# A helical binder on ClpS: a walk along the interface

The target is the ATP-dependent Clp protease adapter ClpS from Sinorhizobium.

Target sequence: MSDNDAAAKPKIKTKPKLERPRLYKVMLVNDDYTPREFVVMVLKAVFHMSEETGYRVMMTAHKLGTSVVVVCARDIAESKAKEATELGKEAGFPLLFTTEPEE

Starting binder, a minibinder: SNKYKKFSIKELEKILKIIKKLVELLGNKPVAKFIFEFLSFLVEIAKNEPERREELTNLFIEVAKRFLKKVEKKYKLSKEAQKLVDKIKEEKK

Predicted structure:
Amino acid sequence: MSDNDAAAKPKIKTKPKLERPRLYKVMLVNDDYTPREFVVMVLKAVFHMSEETGYRVMMTAHKLGTSVVVVCARDIAESKAKEATELGKEAGFPLLFTTEPEE
Amino acid sequence: SNKYKKFSIKELEKILKIIKKLVELLGNKPVAKFIFEFLSFLVEIAKNEPERREELTNLFIEVAKRFLKKVEKKYKLSKEAQKLVDKIKEEKK
């Protein structure tokens, strides 16, 4: 049972020392339907990877289930993950990019 | 596994040219251009890897069909654009 009186804590007075922006990972999630060539093309187009790097990232997701694509600010990570997932949706694939905090 | 009739590489290339014109008429939107580039890549693989040709042809048709359905649903097409869509539907059947 918490109440609003606890919310009066001075959150705003301690900002300078502890304000490191939390970074977010964009994760490629493996699936068995999306063609490998499509995944690599998305990695090149949205994440500006070389073809070689894109294949390596794709193969990591294939082997381990997920692969870290990029680490960046939250809004950028979410925007890029959404953009990449939408390309898959437009083509009819269950391609999924997610975000999670880097920790 | 699919009910599509067999398509030759030349027929896929014909469909690809029509899709390119359609993408241009829609303003070369990035998603549409990306789909066109993927379809183009599938044709190139199918030309060079005969053992995958049936697989890649089926994939091409599935992606092209989905793209066309979304274009018709999302946009009020000009007569010119609708003729291109109808032409692709004929080629696929």

Every structure and every ranking here comes from computation, and nothing has been tested at the bench.

## Phenylalanine 34 on helix 2

The first variant changes two residues on the binder's helix 2: phenylalanine 34 to methionine and phenylalanine 38 to leucine. In the starting design, the binder's Phe34 sits among the target's Phe38, Met41, Val42, Ala45 and Leu87. The binder's Phe38, one helical turn along, touches the target's Glu37, Phe38 and Met41. How much does it matter that these side chains are aromatic? The pair ranks far worse, so the starting design remains the running best. Met34 loses the target's Ala45 but keeps the other contacts, and Leu38 keeps all of its own. Away from the substitutions, the binder's Arg66 loses the target's Ala91 and Gly92. Losing two broad aromatic rings probably weakens the packing, though the pair cannot tell us which loss matters more.

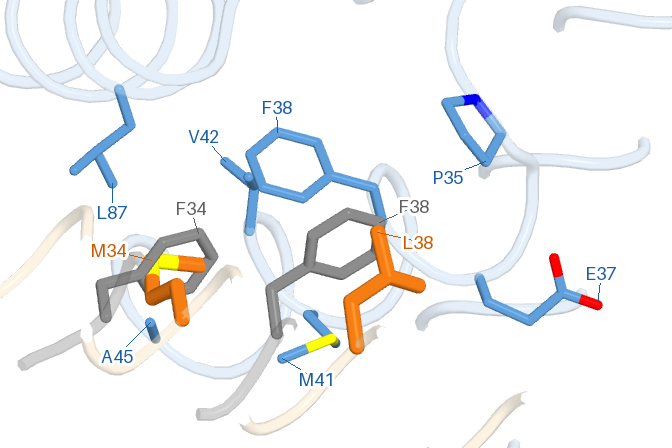
Phenylalanine 34 to methionine and phenylalanine 38 to leucine, with the old side chains in gray, the new ones in orange and the target's residues, among them Phe38, Met41 and Leu87, in blue. In every panel, a dashed line is a polar contact in that particular model; the text follows the consensus of the predictions, so the two can differ.

The next variant takes phenylalanine 34 to glutamine, together with phenylalanine 41 to leucine. Phe34 has the same greasy surroundings as before, and the binder's Phe41, further along helix 2, rests on the target's Glu37 and Met41. Predicted binding is greatly reduced, and neither substitution is kept. The model no longer places this complex with any confidence, so its new contacts can't be read. A polar amide is likely a poor match for the oily patch around position 34, but the change at 41 may contribute too.

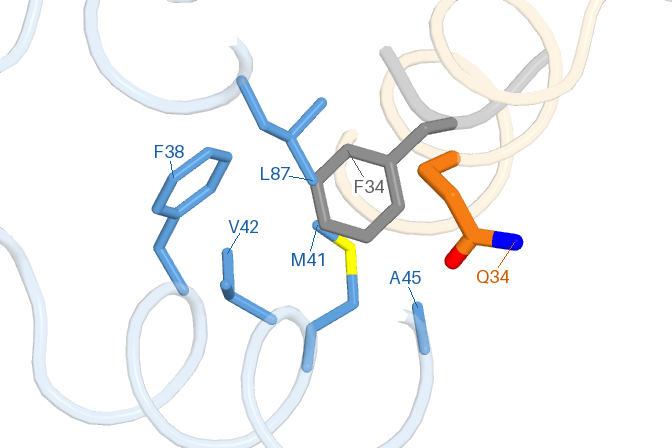
Phenylalanine 34 to glutamine, shown with the target's Phe38, Met41, Val42, Ala45 and Leu87.

Now a single substitution: phenylalanine 34 to tyrosine. The ring stays, and all that is added is a hydroxyl group, facing the same five target residues. The calculation strongly disfavors it, and the running best stands. Tyr34 still touches the target's Met41, Ala45 and Leu87 but gives up Phe38 and Val42, while the binder's Phe41 loses its contact with the target's Met41. The likely reason is that the added hydroxyl is unwelcome among hydrophobic side chains. With nothing else changed, this result belongs to position 34 alone.

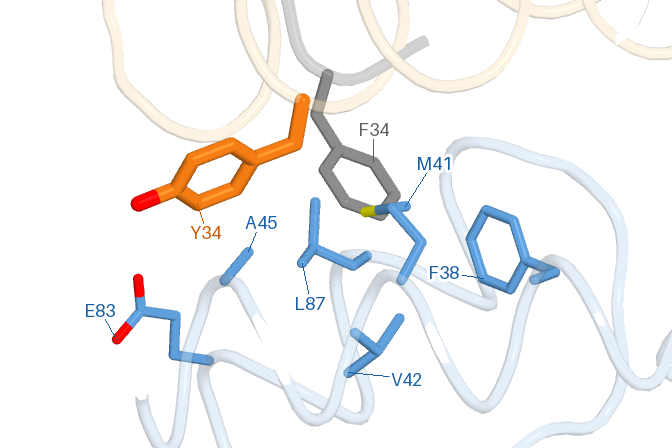
Phenylalanine 34 to tyrosine, shown with the target's Phe38, Met41, Val42, Ala45, Glu83 and Leu87.

## The target's glutamate 37 and its neighbors

We move to the binder's helix 3 and substitute arginine 52 to methionine. Arg52 forms a salt bridge with the target's Glu37, the one charge pair in the starting interface. Predicted affinity falls, plainly though not as drastically as at position 34, and arginine stays. Met52 makes no steady contact with the target, and the binder's Ile45 also loses its touch on Glu37. Methionine carries no charge, so it cannot replace the salt bridge, and that is probably the main cost.

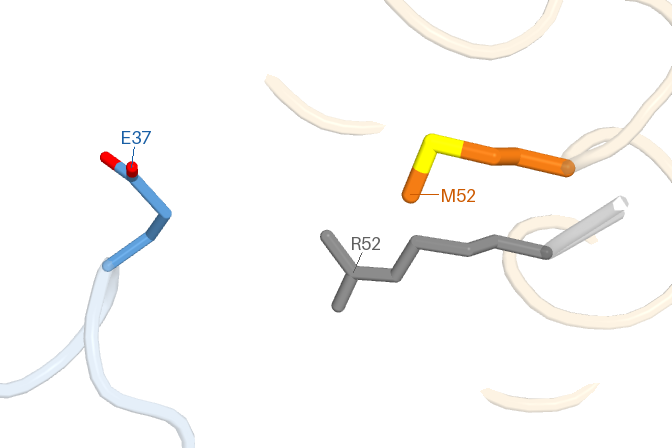
Arginine 52 to methionine, shown with the target's Glu37.

Back on helix 2, the next variant combines phenylalanine 38 to isoleucine with phenylalanine 41 to methionine. Both rings rest on the target's Glu37 and Met41, and the binder's Phe38 also meets the target's Phe38. This pair is predicted to be very harmful, so both phenylalanines remain in the running best. The model has no settled placement for the complex, which leaves no contacts to compare. Replacing two aromatic rings with aliphatic side chains likely costs packing surface, but the share of each is unknown.

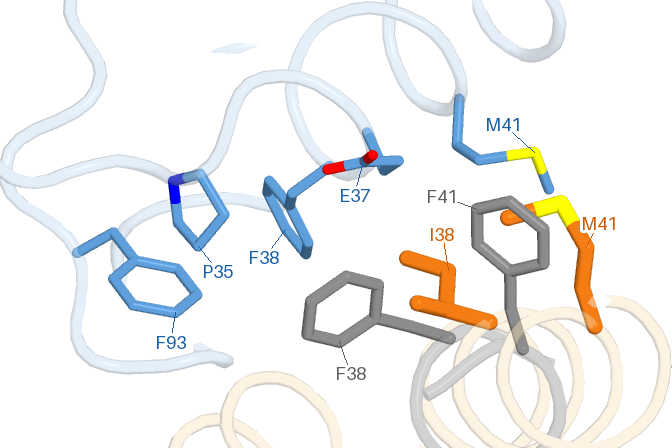
Phenylalanine 38 to isoleucine and phenylalanine 41 to methionine, shown with the target's Pro35, Glu37, Phe38, Met41 and Phe93.

## Helix 3 and the surface away from the target

This variant pairs lysine 29 to glutamate, in a loop, with lysine 65 to methionine, on helix 3. Neither lysine has a steady contact with the target. The pair ranks better, and both substitutions are carried into the running best. Yet Glu29 and Met65 don't touch the target either, so the contacts do not explain the gain. The effect may run through the binder itself, but nothing here shows how, or which of the two is responsible.

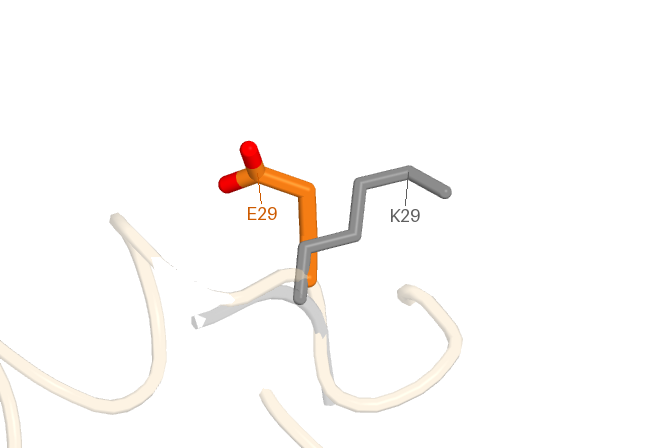
Lysine 29 to glutamate, with no target residue close enough to be drawn.

Further along helix 3 comes lysine 74 to arginine. Lys74 lies at the rim of the interface, where it only grazes the target's Glu90. Predicted binding is essentially unchanged, and lysine is kept. Arg74 does form a salt bridge with Glu90, as opposite charges readily do. That the ranking doesn't move suggests that one more charge pair at this rim adds little, so a new contact in the model need not mean a better design.

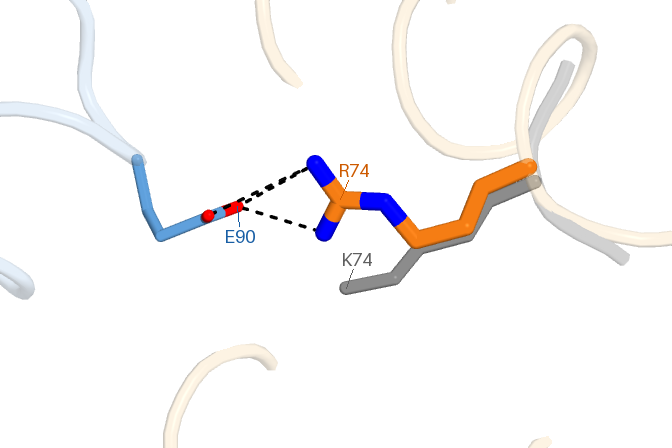
Lysine 74 to arginine, shown with the target's Glu90.

Glutamate 62 to leucine follows, also on helix 3. Glu62 has no steady contact with the target. This substitution is favored by the calculation, and Leu62 joins Glu29 and Met65 in the running best. Leucine makes no steady target contact either. The interface again offers no explanation, although this time the gain can be credited to a single residue.

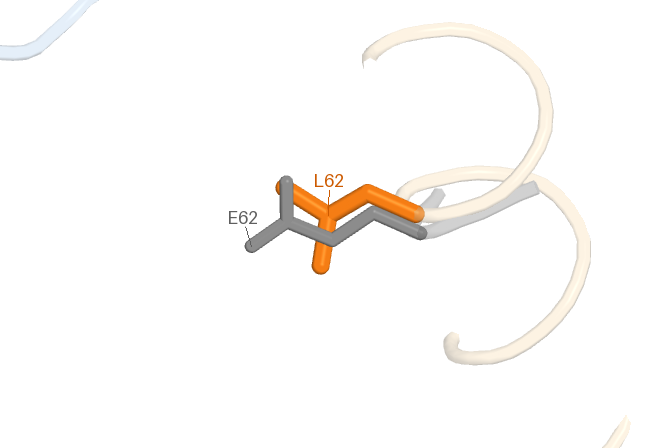
Glutamate 62 to leucine, with no target residue close enough to be drawn.

## From helix 2 to the target's glutamate 90

The next variant joins valine 31 to leucine with phenylalanine 41 to tyrosine, both on helix 2. Val31 packs against the target's Leu87 and Glu90. Phe41, in the running best, touches the target's Glu37, Met41 and Glu51. Could a tyrosine make use of that nearby Glu51? The pair ranks worse and is dropped. Leu31 keeps both of Val31's contacts, and Tyr41 keeps all of Phe41's while adding a hydrogen bond to Glu51. On paper the interface has gained, so the contacts do not account for the loss, and the two substitutions can't be separated.

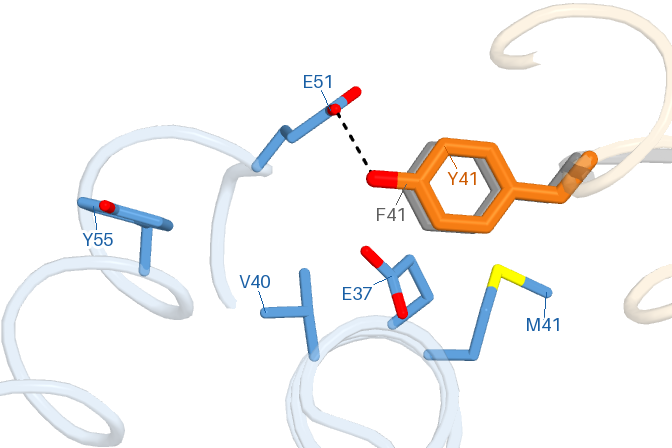
Phenylalanine 41 to tyrosine, shown with the target's Glu37, Val40, Met41, Glu51 and Tyr55.

On helix 4 we have lysine 87 to glutamate and lysine 92 to isoleucine. Neither lysine steadily contacts the target. Predicted affinity rises, and both substitutions enter the running best. Glu87 and Ile92 stay clear of the target as well. The one difference at the interface is that the binder's Lys70, on helix 3, now packs against the target's Glu90. That is a modest change, and it is uncertain whether it has anything to do with the improvement.

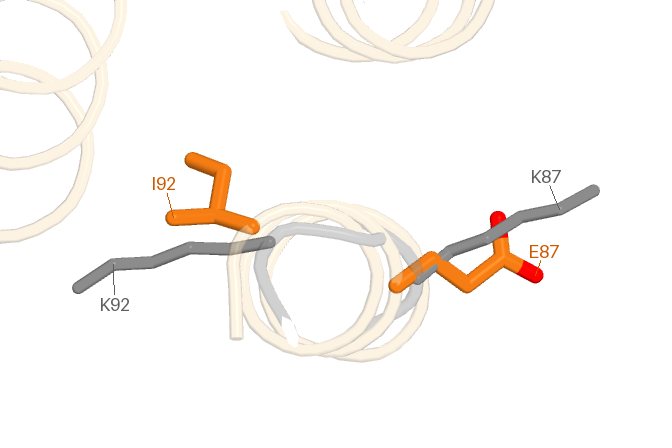
Lysine 87 to glutamate and lysine 92 to isoleucine, with no target residue close enough to be drawn.

The following variant changes glutamate 24 to asparagine on helix 1 and arginine 66 to glutamine on helix 3. Glu24 has no steady target contact. Arg66 hydrogen-bonds to the backbone of the target's Ala91 and Gly92 and also packs on Gly92. The outcome is far worse, and the running best keeps both original residues. Gln66 still packs on Ala91 and Gly92, but its hydrogen bonds to their backbone are gone. Elsewhere the binder's Leu59 picks up the target's Phe93, and Lys74 forms a salt bridge with Glu90, neither of which rescues the design. Glutamine is shorter and uncharged, which probably makes it a weaker partner here, though a part played by position 24 can't be excluded.

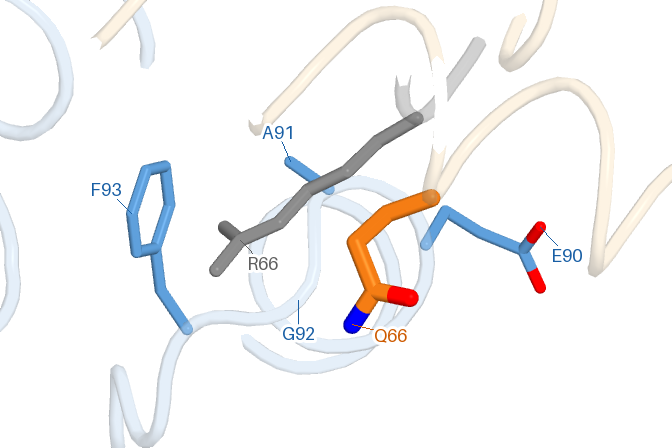
Arginine 66 to glutamine, shown with the target's Glu90, Ala91, Gly92 and Phe93.

## The rim at isoleucine 45, arginine 52 and leucine 59

Isoleucine 45 to tyrosine comes next, paired with leucine 59 to methionine. Ile45, on helix 2, packs on the target's Glu37, and Leu59, on helix 3, packs on the target's Pro35. The calculation disfavors this pair heavily, and neither change is adopted. Tyr45 and Met59 keep those same contacts. Around them, the binder's Phe41 loses Glu51 and Arg66 loses its hydrogen bond to the backbone of Ala91, while Lys70 gains one to the backbone of Lys89. A bulky tyrosine may disturb its surroundings, but from this pair alone we can't say which residue is at fault.

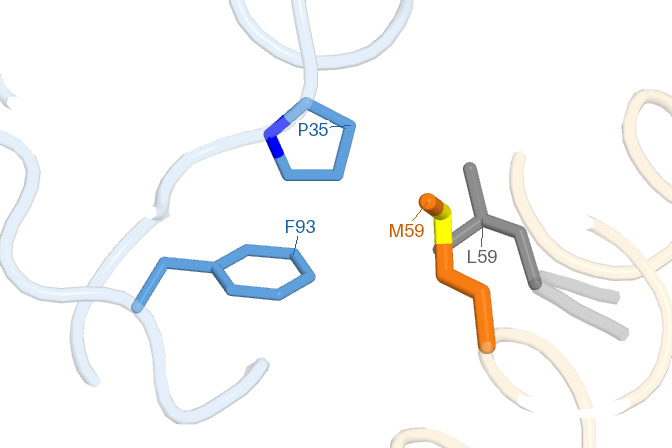
Leucine 59 to methionine, shown with the target's Pro35 and Phe93.

Now phenylalanine 38 to tyrosine, along with isoleucine 45 to asparagine. The binder's Phe38 touches the target's Glu37, Phe38 and Met41, and Ile45 touches Glu37. The pair is predicted to be harmless, ranking about level, so the running best stays as it is. Tyr38 keeps the target's Phe38 and Met41 and trades Glu37 for Phe93. Asn45 has no steady target contact. Tyrosine keeps the aromatic ring, which may be why position 38 accepts it, though one change could be hiding the effect of the other.

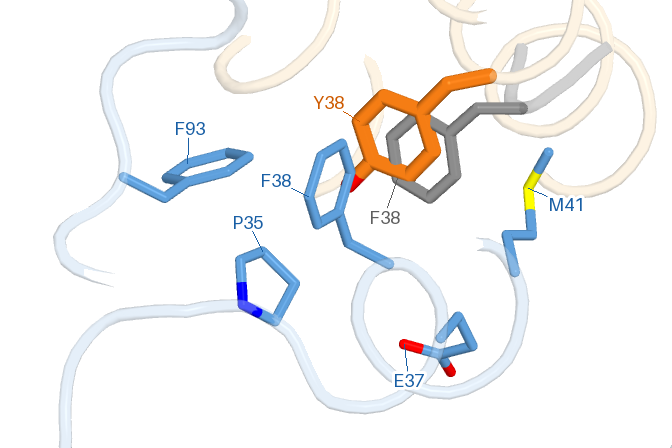
Phenylalanine 38 to tyrosine, shown with the target's Pro35, Glu37, Phe38, Met41 and Phe93.

On helix 3, arginine 52 to glutamine is combined with leucine 56 to valine. Arg52 holds its salt bridge to the target's Glu37, which Leu56 only brushes. Predicted binding drops sharply, and the arginine and leucine remain. Neither Gln52 nor Val56 steadily touches the target, and the binder's Phe38 and Ile45 both let go of Glu37. Several contacts shift toward the target's Glu90 and Phe93 instead. Loss of the charge pair is again a likely cause, with the contribution of position 56 unresolved.

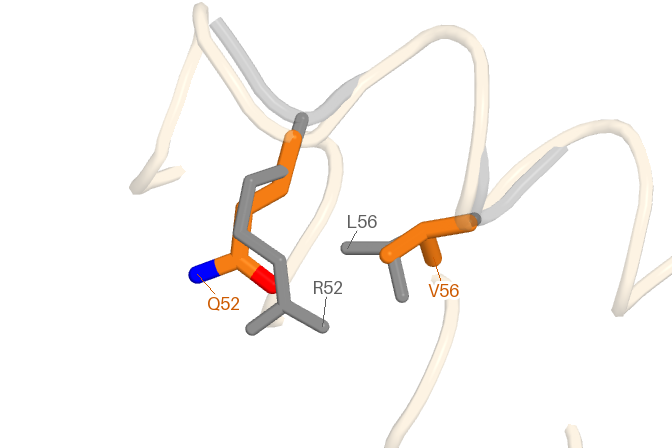
Arginine 52 to glutamine and leucine 56 to valine, with the old binder laid onto the new pose and no target residue close enough to be drawn.

The next variant holds isoleucine 45 to histidine and lysine 70 to asparagine. Ile45 packs on the target's Glu37, and Lys70 packs on its Glu90. The pair ranks worse, and neither is carried forward. His45 loses steady contact with the target. Asn70, by contrast, still packs on Glu90 and hydrogen-bonds to both its side chain and its backbone. Those extra bonds evidently don't offset whatever is lost, and the pair leaves open where the loss arises.

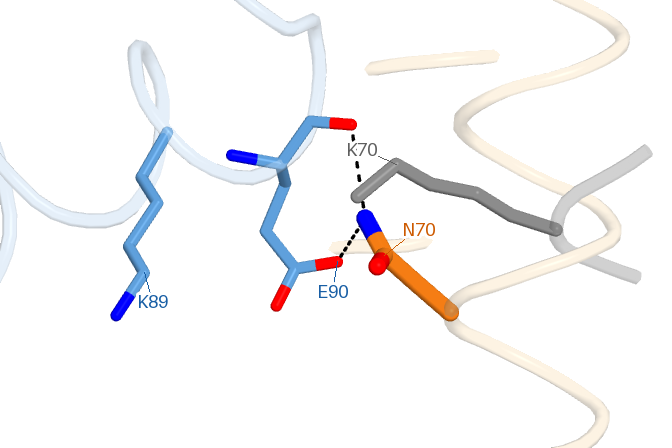
Lysine 70 to asparagine, shown with the target's Lys89 and Glu90.

Here isoleucine 45 to tyrosine is tried by itself, against the same contact with the target's Glu37. It is predicted to be very harmful, and isoleucine stays. Tyr45 merely skims Glu37, and the binder's Phe41 loses Glu51. So tyrosine at 45 is enough to sink a design without any change at Leu59. Its bulk is the probable problem, since the smaller asparagine was tolerated here, at least alongside Tyr38.

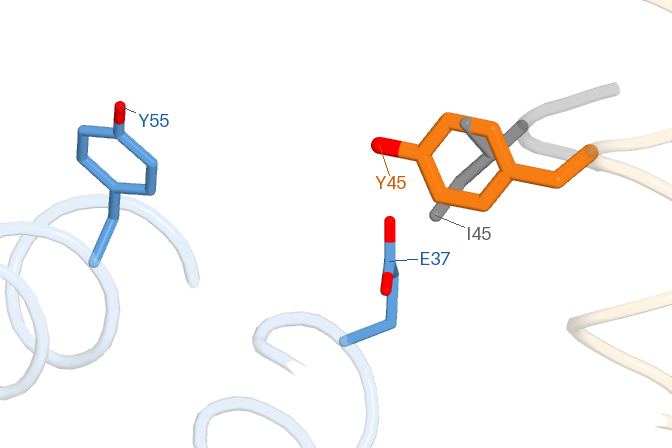
Isoleucine 45 to tyrosine, shown with the target's Glu37 and Tyr55.

Two helix 3 residues change next: arginine 52 to lysine and leucine 59 to glutamate. Arg52 pairs with the target's Glu37, and Leu59 packs on Pro35. The result is far worse, and the running best is untouched. Lys52 retains the positive charge, yet the model shows no steady contact with Glu37. Glu59 moves from Pro35 to the target's Phe93. A charged side chain is likely a poor fit beside these hydrophobic residues, but the lost salt bridge may matter as much.

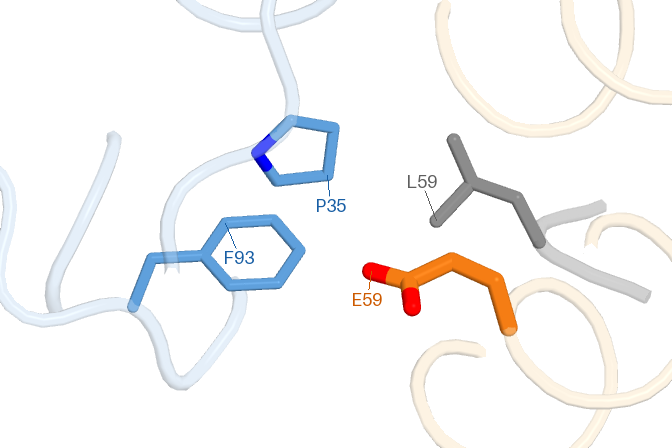
Leucine 59 to glutamate, shown with the target's Pro35 and Phe93.

## Phenylalanine 34 and leucine 42

This variant sets phenylalanine 34 to tryptophan beside leucine 42 to methionine, both on helix 2. Phe34 still sits among the target's Phe38, Met41, Val42, Ala45 and Leu87, and Leu42 packs on Glu37. The pair ranks far worse and is set aside. No trustworthy placement emerges, so there are no new contacts to read. Tryptophan is larger than phenylalanine and may simply be too big for the space, although the change at 42 is not ruled out.

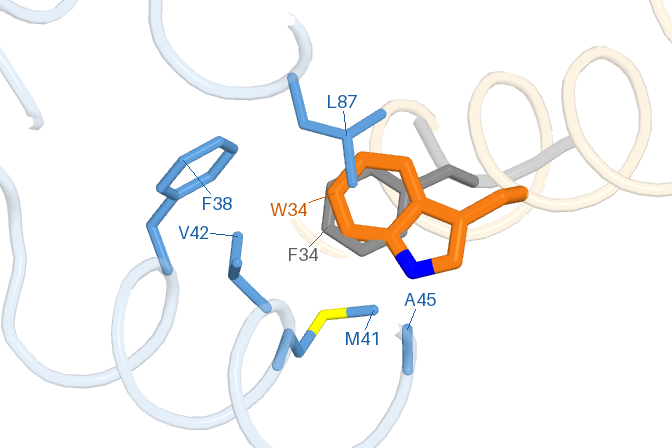
Phenylalanine 34 to tryptophan, shown with the target's Phe38, Met41, Val42, Ala45 and Leu87.

## The finished design and what this target wants

The overall best is therefore the design carrying Glu29, Leu62, Met65, Glu87 and Ile92. It is predicted to be far better than the start, and the model places its interface with confidence.

Final binder: SNKYKKFSIKELEKILKIIKKLVELLGNEPVAKFIFEFLSFLVEIAKNEPERREELTNLFILVAMRFLKKVEKKYKLSKEAQKLVDEIKEEIK

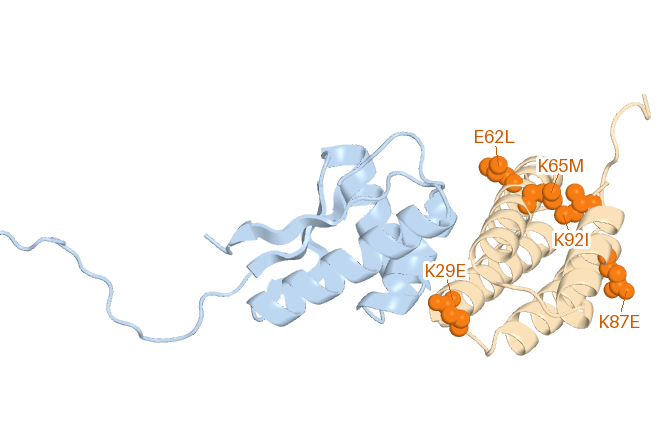
The whole final complex, with the target in pale blue, the binder in pale orange and the side chains that differ from the start as orange spheres.

What do the predictions favor against ClpS? First, a phenylalanine at binder position 34, set among the target's Phe38, Met41, Val42, Ala45 and Leu87. Tyrosine fails there by itself, and methionine, glutamine and tryptophan all fail in pairs. Position 38 seems to want an aromatic ring: tyrosine passes in a pair, while leucine and isoleucine appear only in losing ones. Phenylalanine is also the safe choice at 41, though no substitution there was tried alone.

Around this greasy center, the predictions favor a few well-placed polar contacts. Arginine at 52 answers the target's Glu37; methionine alone is worse, and glutamine and lysine both sit in losing pairs. Arginine at 66 reaches the backbone of Ala91 and Gly92, and its one replacement, glutamine, came with a change elsewhere. Leucine at 59 suits the stretch near Pro35, with the case against glutamate suggestive rather than settled. At 45, avoid tyrosine; the contact made by isoleucine may itself be dispensable.

Two cautions remain. Added contacts are no guarantee: the new salt bridge from Arg74 changed nothing, and the new hydrogen bonds from Tyr41 and Asn70 came in variants that ranked worse. And every predicted gain came from residues that don't touch the target, for reasons the contacts don't reveal. The predictions therefore favor leaving the central contacts alone and exploring the binder's outer surface, while treating each gain there as a lead to be tested.